The target was the RNA-binding domain of transcription termination factor Rho from Salmonella typhi: DIFGDGVLEILQDGFGFLRSADSSYLAGPDDIYVSPSQIRRFNLRTGDTISGKIRPPKEGERYFALLKVNEVNYDK

The starting binder was an antibody Fv, numbered here sequentially along each chain: VH: QVQLVQSGAEVKKPGASVKVSCKGSGYTFDIFTMHWVRQAPGQRLEWIGEIDLSSGKGKYNQKFKGRVTLTVDISASTAYMELSSLRSEDTAVYYCARAIGFDPFKIWGQGTLVTVSS VL: DVVMTQSPLSLPVTPGEPASISCRSSQSVLDDYDINWLNWYLQKPGQSPQLLIYGASELASGVPDRFSGSGSGTDFTLKISRVEAEDVGVYYCMQSLESPWTFGQGTKVEIK

Predicted structure:
Amino acid sequence: DIFGDGVLEILQDGFGFLRSADSSYLAGPDDIYVSPSQIRRFNLRTGDTISGKIRPPKEGERYFALLKVNEVNYDK
Amino acid sequence: QVQLVQSGAEVKKPGASVKVSCKGSGYTFDIFTMHWVRQAPGQRLEWIGEIDLSSGKGKYNQKFKGRVTLTVDISASTAYMELSSLRSEDTAVYYCARAIGFDPFKIWGQGTLVTVSS
Amino acid sequence: DVVMTQSPLSLPVTPGEPASISCRSSQSVLDDYDINWLNWYLQKPGQSPQLLIYGASELASGVPDRFSGSGSGTDFTLKISRVEAEDVGVYYCMQSLESPWTFGQGTKVEIK
Repeated sequence: DIFGDGVLEILQDGFGFLRSADSSYLAGPDDIYVSPSQIRRFNLRTGDTISGKIRPPKEGERYFALLKVNEVNYDK
Repeated sequence: QVQLVQSGAEVKKPGASVKVSCKGSGYTFDIFTMHWVRQAPGQRLEWIGEIDLSSGKGKYNQKFKGRVTLTVDISASTAYMELSSLRSEDTAVYYCARAIGFDPFKIWGQGTLVTVSS
Repeated sequence: DVVMTQSPLSLPVTPGEPASISCRSSQSVLDDYDINWLNWYLQKPGQSPQLLIYGASELASGVPDRFSGSGSGTDFTLKISRVEAEDVGVYYCMQSLESPWTFGQGTKVEIK
């Protein structure tokens, strides 16, 4: 299993990215996609620190994607 | 407002080419892939291919055997689909649709009717 | 190519009653990370398709919760708990796991 973390930025379109400290939270190729349904389901907000299970991009995709939320702001 | 606006309807003769544009607005254009899908009258939707809007790399349905070319002008926030050697069976409404992550084709263009007739 | 087969192809419904549409794929659309790459669209007359469900069961933003999706692997179902007049149109399933991405034949839902 692969795990990742970052600070959520929700975009105008309703999906989001986890931005990493290693990139000073700037947009970049290491961002992790967060789906609109995950954002709704866990009531996530821009600025939340999220960690969880991720998957690598499948062929034709650019970004890792969040599969399972493990912690939000260091709570399970 | 996030939208994709396509160029207008085209009437073409067999053997010609058509180039359909798809302009995005209201969002960061190049983080997405753009896909092209067509629908002939009374038929199911048919995937034509996709293009990564930042790299310009395309991936195509082999059915079109190199007749289709997908391109992008990032500075104009516009993707293009060119279909050559047109046949009457290419008559269809052509759609662009963007994708990212798990959420394919949330946003579609309005469609462009291409009619191929002699 | 992955063949997507819908049933029924025509579905007359009475408003207020439930409706159910089946989609079967010729091979599994479940990936190694347990994601089903199965999506449902509604195309109303004269309009572009609109996304209803992605990942077999995830409701797209702005779609009413009377729509739901279920299934895994090769067998999938879209349900409308109580059909409304605005739900008429052609429903398509689509797989997005294997290139080329492929759609079902469509199911025409209309009020009887």

The site included a strand surface bearing Rho's Phe15, Phe17, Tyr33 and Arg55, loops carrying Asp13, Lys58 and Arg62, and a helical stretch around Pro36, Ser37 and Arg40. Heavy-chain loops covered the aromatic residues, Asp13 and Arg62, while light-chain residues met Arg55, Lys58, Leu67 and the helix. All structures and effects on binding described here are a prediction model's presumably reasonable estimates, and none was measured. Each step was compared with the parent, the best design up to that point.

Step 1 combined heavy-chain p.Asp30Thr and p.Phe102Asp, and computed binding stayed level. Position 30 held Rho's Arg62 through a backbone hydrogen bond, which threonine preserved. Phe102 had rested against Rho's Tyr33, Arg55 and Ala65; the smaller aspartate met only Tyr33 but hydrogen-bonded to it, perhaps an even exchange. The starting design remained the parent.

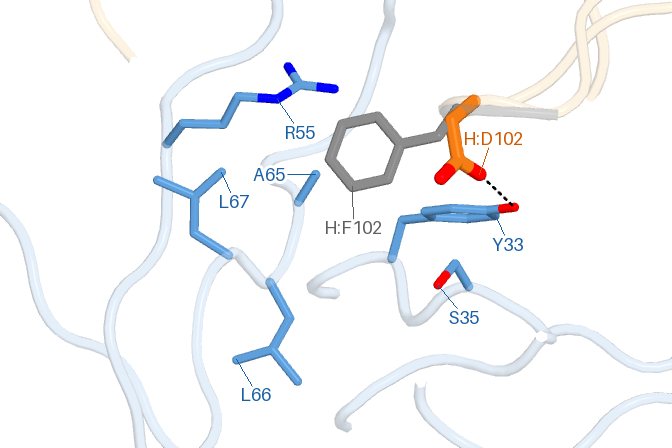
Heavy-chain p.Phe102Asp, with the old side chain gray, the new one orange, and Rho residues including Tyr33, Arg55 and Ala65 blue. Only one of the repeated predictions is pictured each time, with dashes for its possible hydrogen bonds; some don't hold up in repeat predictions, and the text doesn't count them.

Step 2 paired heavy-chain p.Ser54Lys with p.Phe102Asp, and predicted affinity increased slightly. Asp102 again bonded to Rho's Tyr33. In CDR-H2, Lys54 lay along Rho's Arg62, replacing serine's hydrogen bond with packing and bringing two positive charges together. These contacts did not readily explain the gain. Both edits were carried forward.

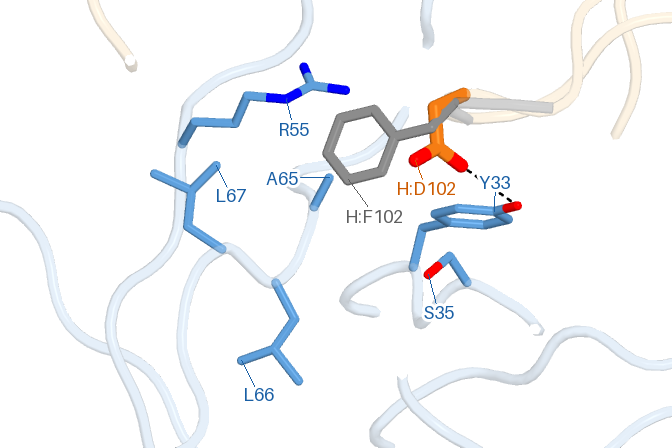
Heavy-chain p.Phe102Asp with Rho's Tyr33, Ser35 and Arg55.

With heavy-chain p.Thr33Gln and p.Ile100Leu in step 3, computed binding went down sharply. Gln33 hydrogen-bonded to the backbone of Rho's Gly60, a residue threonine had only grazed. In CDR-H3, however, Ile100 had nestled among Rho's Phe15, Phe17, Tyr33 and Tyr63, and leucine lost Phe17 and Tyr63 while adding a backbone bond to Tyr33. Isoleucine's branching may have fitted this aromatic cluster better, though either edit could have been responsible. Neither was kept.

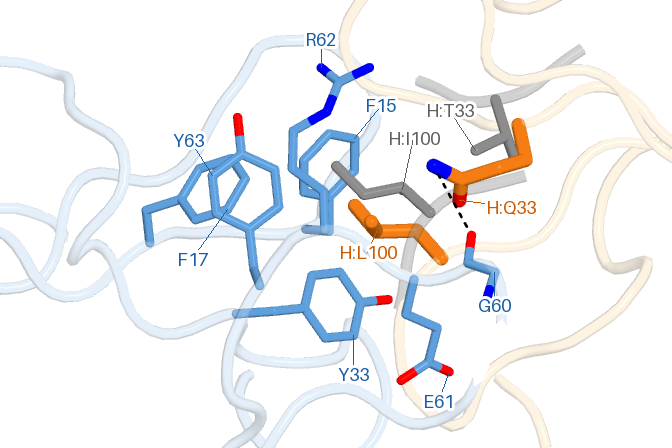
Heavy-chain p.Ile100Leu and p.Thr33Gln with Rho's Phe15, Phe17, Tyr33, Gly60 and Tyr63.

Step 4 introduced heavy-chain p.Ile31Trp and p.Arg98Lys, and predicted affinity decreased greatly. In the parent, Ile31 touched Rho's Phe15 and Phe17, and Arg98 formed a salt bridge with Rho's Asp13. The variant could not be placed reliably, so crowding by tryptophan and insufficient reach of lysine remained conjectures. The parent stood.

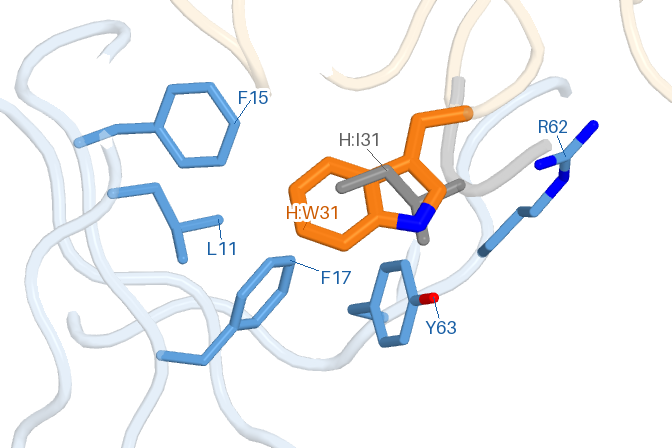
Heavy-chain p.Ile31Trp with Rho's Leu11, Phe15 and Phe17.

Heavy-chain p.Gly101Leu and p.Asp103Val, in step 5, left computed binding about the same. Both original residues had scarcely reached the target, whereas Leu101 leaned on Rho's Tyr33 and Glu61, and Val103 on its Pro36. Elsewhere, heavy-chain Ile31 left Rho's Phe15, and heavy-chain Lys59 lost its salt bridge to Rho's Glu59. Gains and losses may have cancelled, and the pair was set aside.

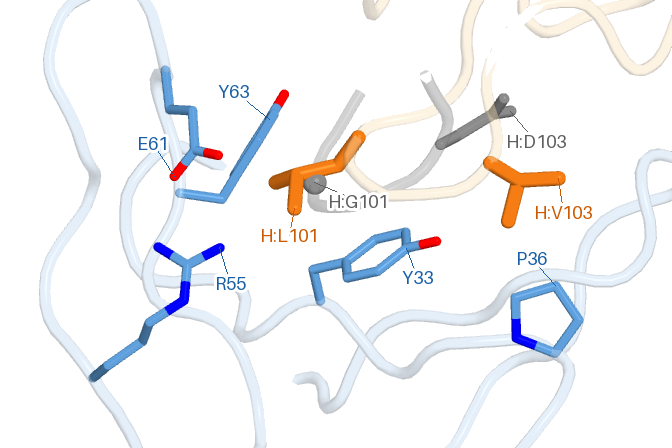
Heavy-chain p.Gly101Leu and p.Asp103Val with Rho's Tyr33, Pro36 and Glu61.

Step 6 joined heavy-chain p.Tyr27Asn to light-chain p.Ile35Trp, with a large decrease in predicted affinity. Tyr27 had only brushed Rho's Asp13, while Ile35 had made a hydrophobic contact with Rho's Leu67. Tryptophan might have been too bulky there, or the tyrosine might have supported its own loop, but no dependable pose emerged to settle the matter. Both edits were dropped.

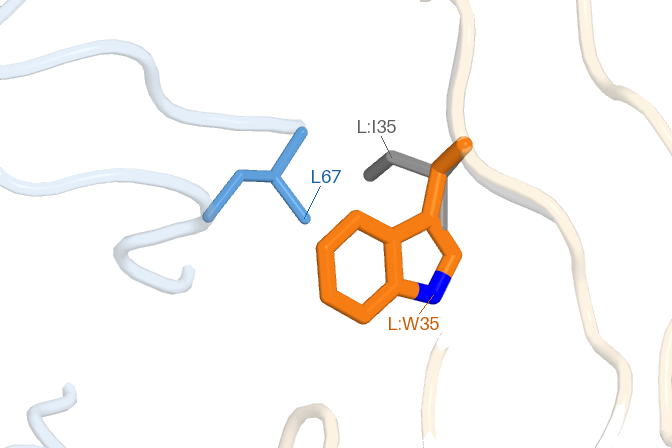
Light-chain p.Ile35Trp with Rho's Leu67, the parent superimposed on the variant's pose.

In step 7, heavy-chain p.Ile31Val and p.Lys59His sent computed binding down. The shorter Val31 kept Rho's Phe17 but exchanged Phe15 for Tyr63. His59 still touched Rho's Glu59 without forming a salt bridge, as expected of a mostly neutral side chain. The lost charge pair was a plausible cost, although the edits were not separated. The parent was retained.

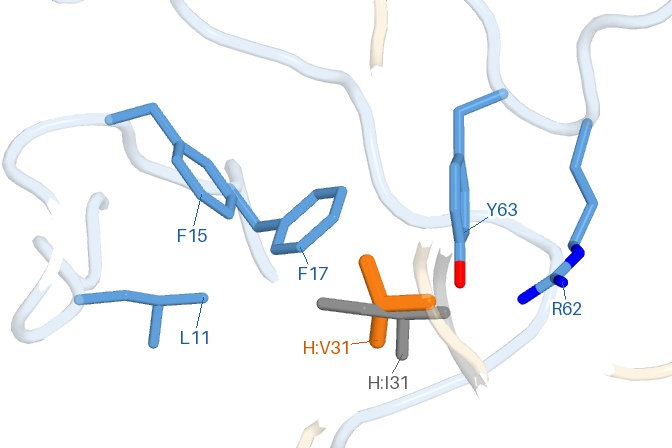
Heavy-chain p.Ile31Val with Rho's Phe15, Phe17 and Tyr63.

Step 8 combined heavy-chain p.Gly58Ala and p.Asp103Val, and predicted affinity increased greatly. Where aspartate had skimmed Rho's Tyr33, Val103 settled against Pro36, whose nonpolar ring suits a small hydrophobic partner. Neighbouring heavy-chain Asp102 gained a hydrogen bond to Rho's Ser35. Position 58 made no lasting target contact before or after, though alanine could have stiffened CDR-H2. Since Val103 had brought no net gain alongside Leu101, it could not take sole credit. This variant became the parent.

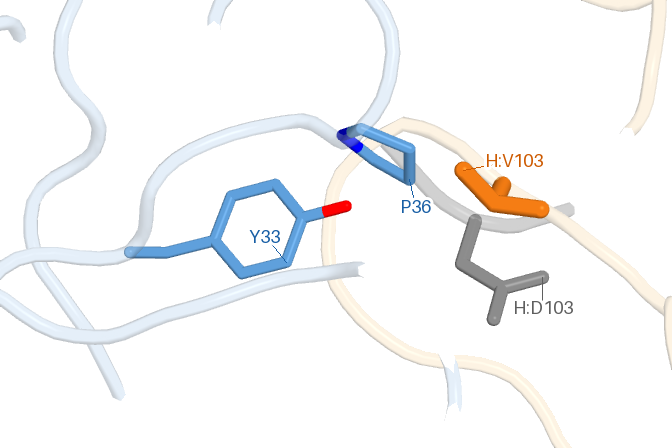
Heavy-chain p.Asp103Val with Rho's Tyr33 and Pro36.

After heavy-chain p.Asp30Thr and light-chain p.Glu98Gln in step 9, computed binding was essentially unchanged. The backbone bond from position 30 to Rho's Arg62 survived again, and light-chain position 98 had no steady partner on Rho with either side chain. Neither edit was adopted.

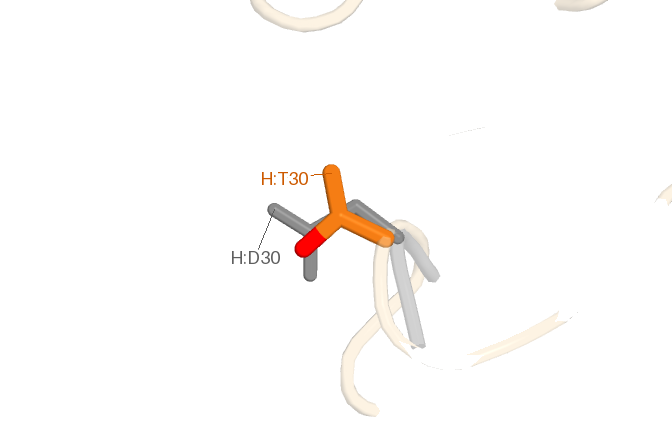
Heavy-chain p.Asp30Thr, with no Rho residue near enough to be drawn.

Step 10 brought heavy-chain p.Gly101Ala and p.Asp102Glu, and predicted affinity decreased. Ala101 made fuller contact with Rho's Tyr33 than glycine had. The longer Glu102 formed a salt bridge with Rho's Arg55 in place of the hydrogen bonds to Tyr33 and Ser35, and heavy-chain Val103 came off Rho's Pro36. The new charge pair may have drawn the loop out of a better arrangement. The parent stayed.

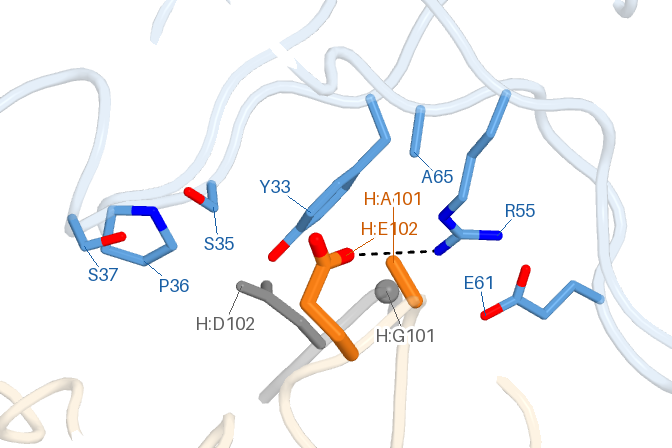
Heavy-chain p.Asp102Glu and p.Gly101Ala with Rho's Tyr33, Ser35, Pro36 and Arg55.

With heavy-chain p.Lys54Tyr and p.Arg98Lys in step 11, computed binding went down steeply. Tyr54 lay against Rho's Arg62 as lysine had. Lys98, however, lost the salt bridge to Rho's Asp13, and heavy-chain contacts with Phe15, Tyr33 and Ser35 also lapsed. Positive charge alone apparently could not replace arginine's reach and forked hydrogen-bonding group. The pair was discarded.

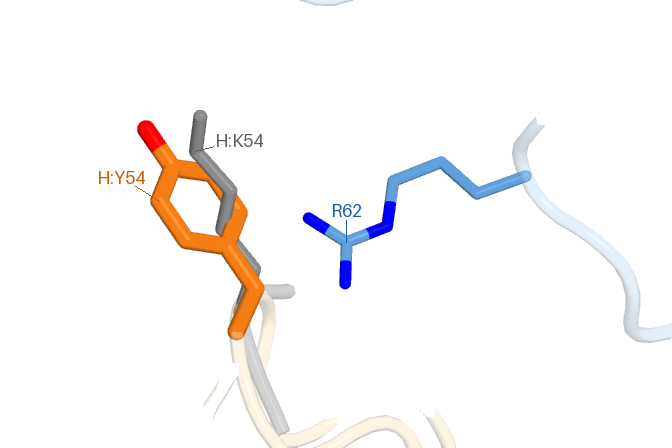
Heavy-chain p.Lys54Tyr with Rho's Arg62.

Step 12 paired heavy-chain p.Lys54Tyr with light-chain p.Trp37Ser, and predicted affinity decreased. Tyr54 kept the contact with Rho's Arg62, although heavy-chain Asp52 lost its salt bridge there. Trp37 had offered a broad ring to Rho's Lys58, which serine hardly reached, so lost packing probably contributed. The parent was unchanged.

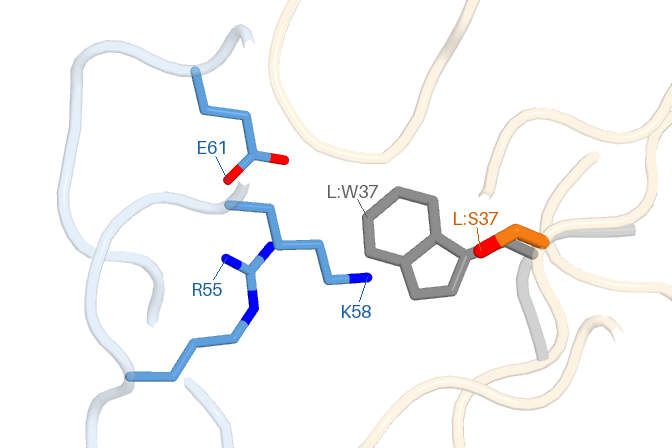
Light-chain p.Trp37Ser with Rho's Arg55, Lys58 and Glu61.

In step 13, heavy-chain p.Asp30Thr and p.Lys54Tyr left computed binding much as it was. Both positions kept their contacts with Rho's Arg62, and neither edit was carried forward. Tyr54 thus seemed tolerated, which pointed to heavy-chain Lys98 and light-chain Ser37 as the likelier causes of the preceding losses.

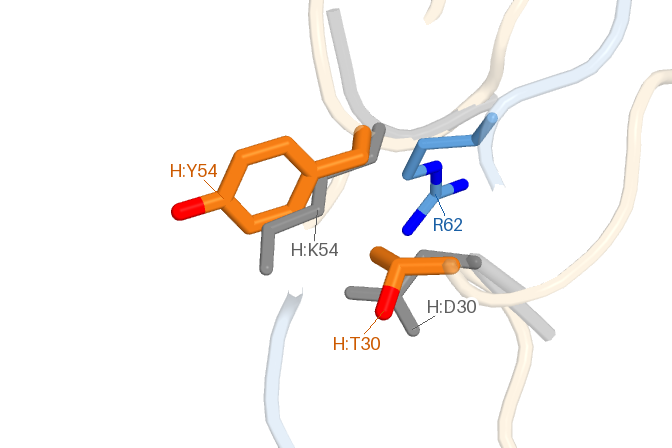
Heavy-chain p.Lys54Tyr and p.Asp30Thr with Rho's Arg62.

Step 14 combined heavy-chain p.Lys106Asp and light-chain p.Leu59Arg, and computed binding went up slightly. Neither old residue had held a steady target contact in the parent. Asp106 now touched Rho's Phe15, which also gained heavy-chain Val103 while losing heavy-chain Ile31. Arg59 bonded to Rho's Arg40 through its backbone, as leucine had in the starting design. Neither new charge formed a salt bridge with Rho, so the benefit may have come from a small repositioning. Both edits were kept.

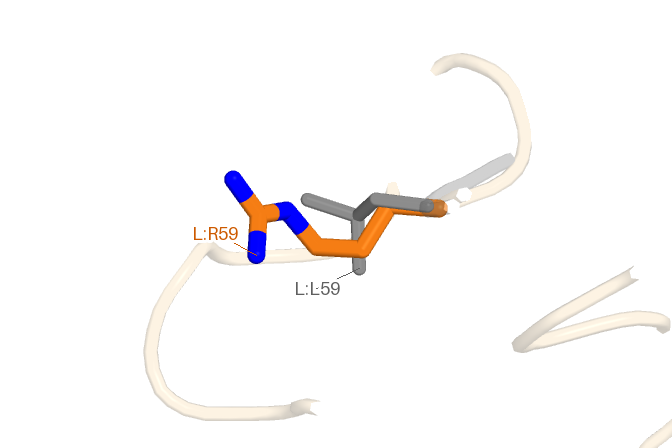
Light-chain p.Leu59Arg, with no Rho residue close enough to appear.

The best design overall carried heavy-chain p.Ser54Lys, p.Gly58Ala, p.Phe102Asp, p.Asp103Val and p.Lys106Asp, with light-chain p.Leu59Arg. Its interface was confidently modelled, and its predicted affinity was far above that of the start.

Its sequence was: VH: QVQLVQSGAEVKKPGASVKVSCKGSGYTFDIFTMHWVRQAPGQRLEWIGEIDLKSGKAKYNQKFKGRVTLTVDISASTAYMELSSLRSEDTAVYYCARAIGDVPFDIWGQGTLVTVSS VL: DVVMTQSPLSLPVTPGEPASISCRSSQSVLDDYDINWLNWYLQKPGQSPQLLIYGASERASGVPDRFSGSGSGTDFTLKISRVEAEDVGVYYCMQSLESPWTFGQGTKVEIK

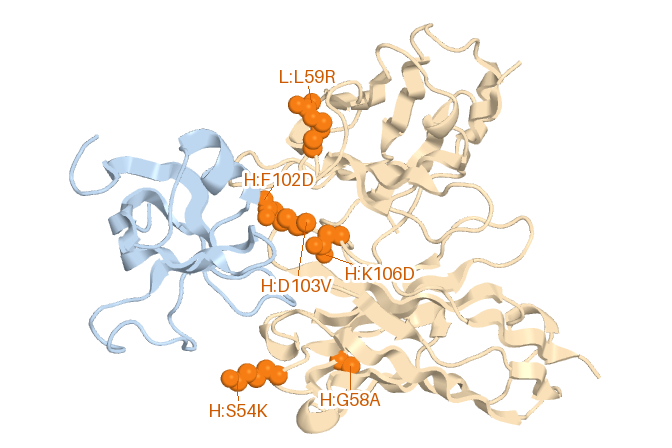
The whole final complex, with Rho pale blue, the antibody pale orange, and side chains that differ from the start as orange spheres.

The predictions favored compact hydrophobic side chains on Rho's aromatic surface: heavy-chain Ile100 against Phe15, Phe17 and Tyr33, supported by heavy-chain Ile31 and the ring of Phe32. Beside them, the preferred heavy-chain arrangement had a short hydrogen-bond acceptor, Asp102, for Rho's Tyr33 and Ser35, and a small nonpolar Val103 for its Pro36, with Ala58 present away from the contacts. Around this centre, heavy-chain Arg98, Asp52 and Lys59 paired with Rho's Asp13, Arg62 and Glu59, respectively. Light-chain Trp37 supplied an aromatic face for Rho's Arg55 and Lys58, while light-chain Tyr54 and Glu58 held the helix. Heavy-chain positions 30 and 54 tolerated the changes tried.

Although every edit was judged as part of a pair, the predictions argued most clearly against lysine at heavy-chain 98 and serine at light-chain 37. They also disfavored variants with heavy-chain Leu100, Glu102 or His59, or with tryptophan in place of heavy-chain Ile31 or light-chain Ile35. Shape and reach appeared to matter at this site even when charge or hydrophobicity was conserved.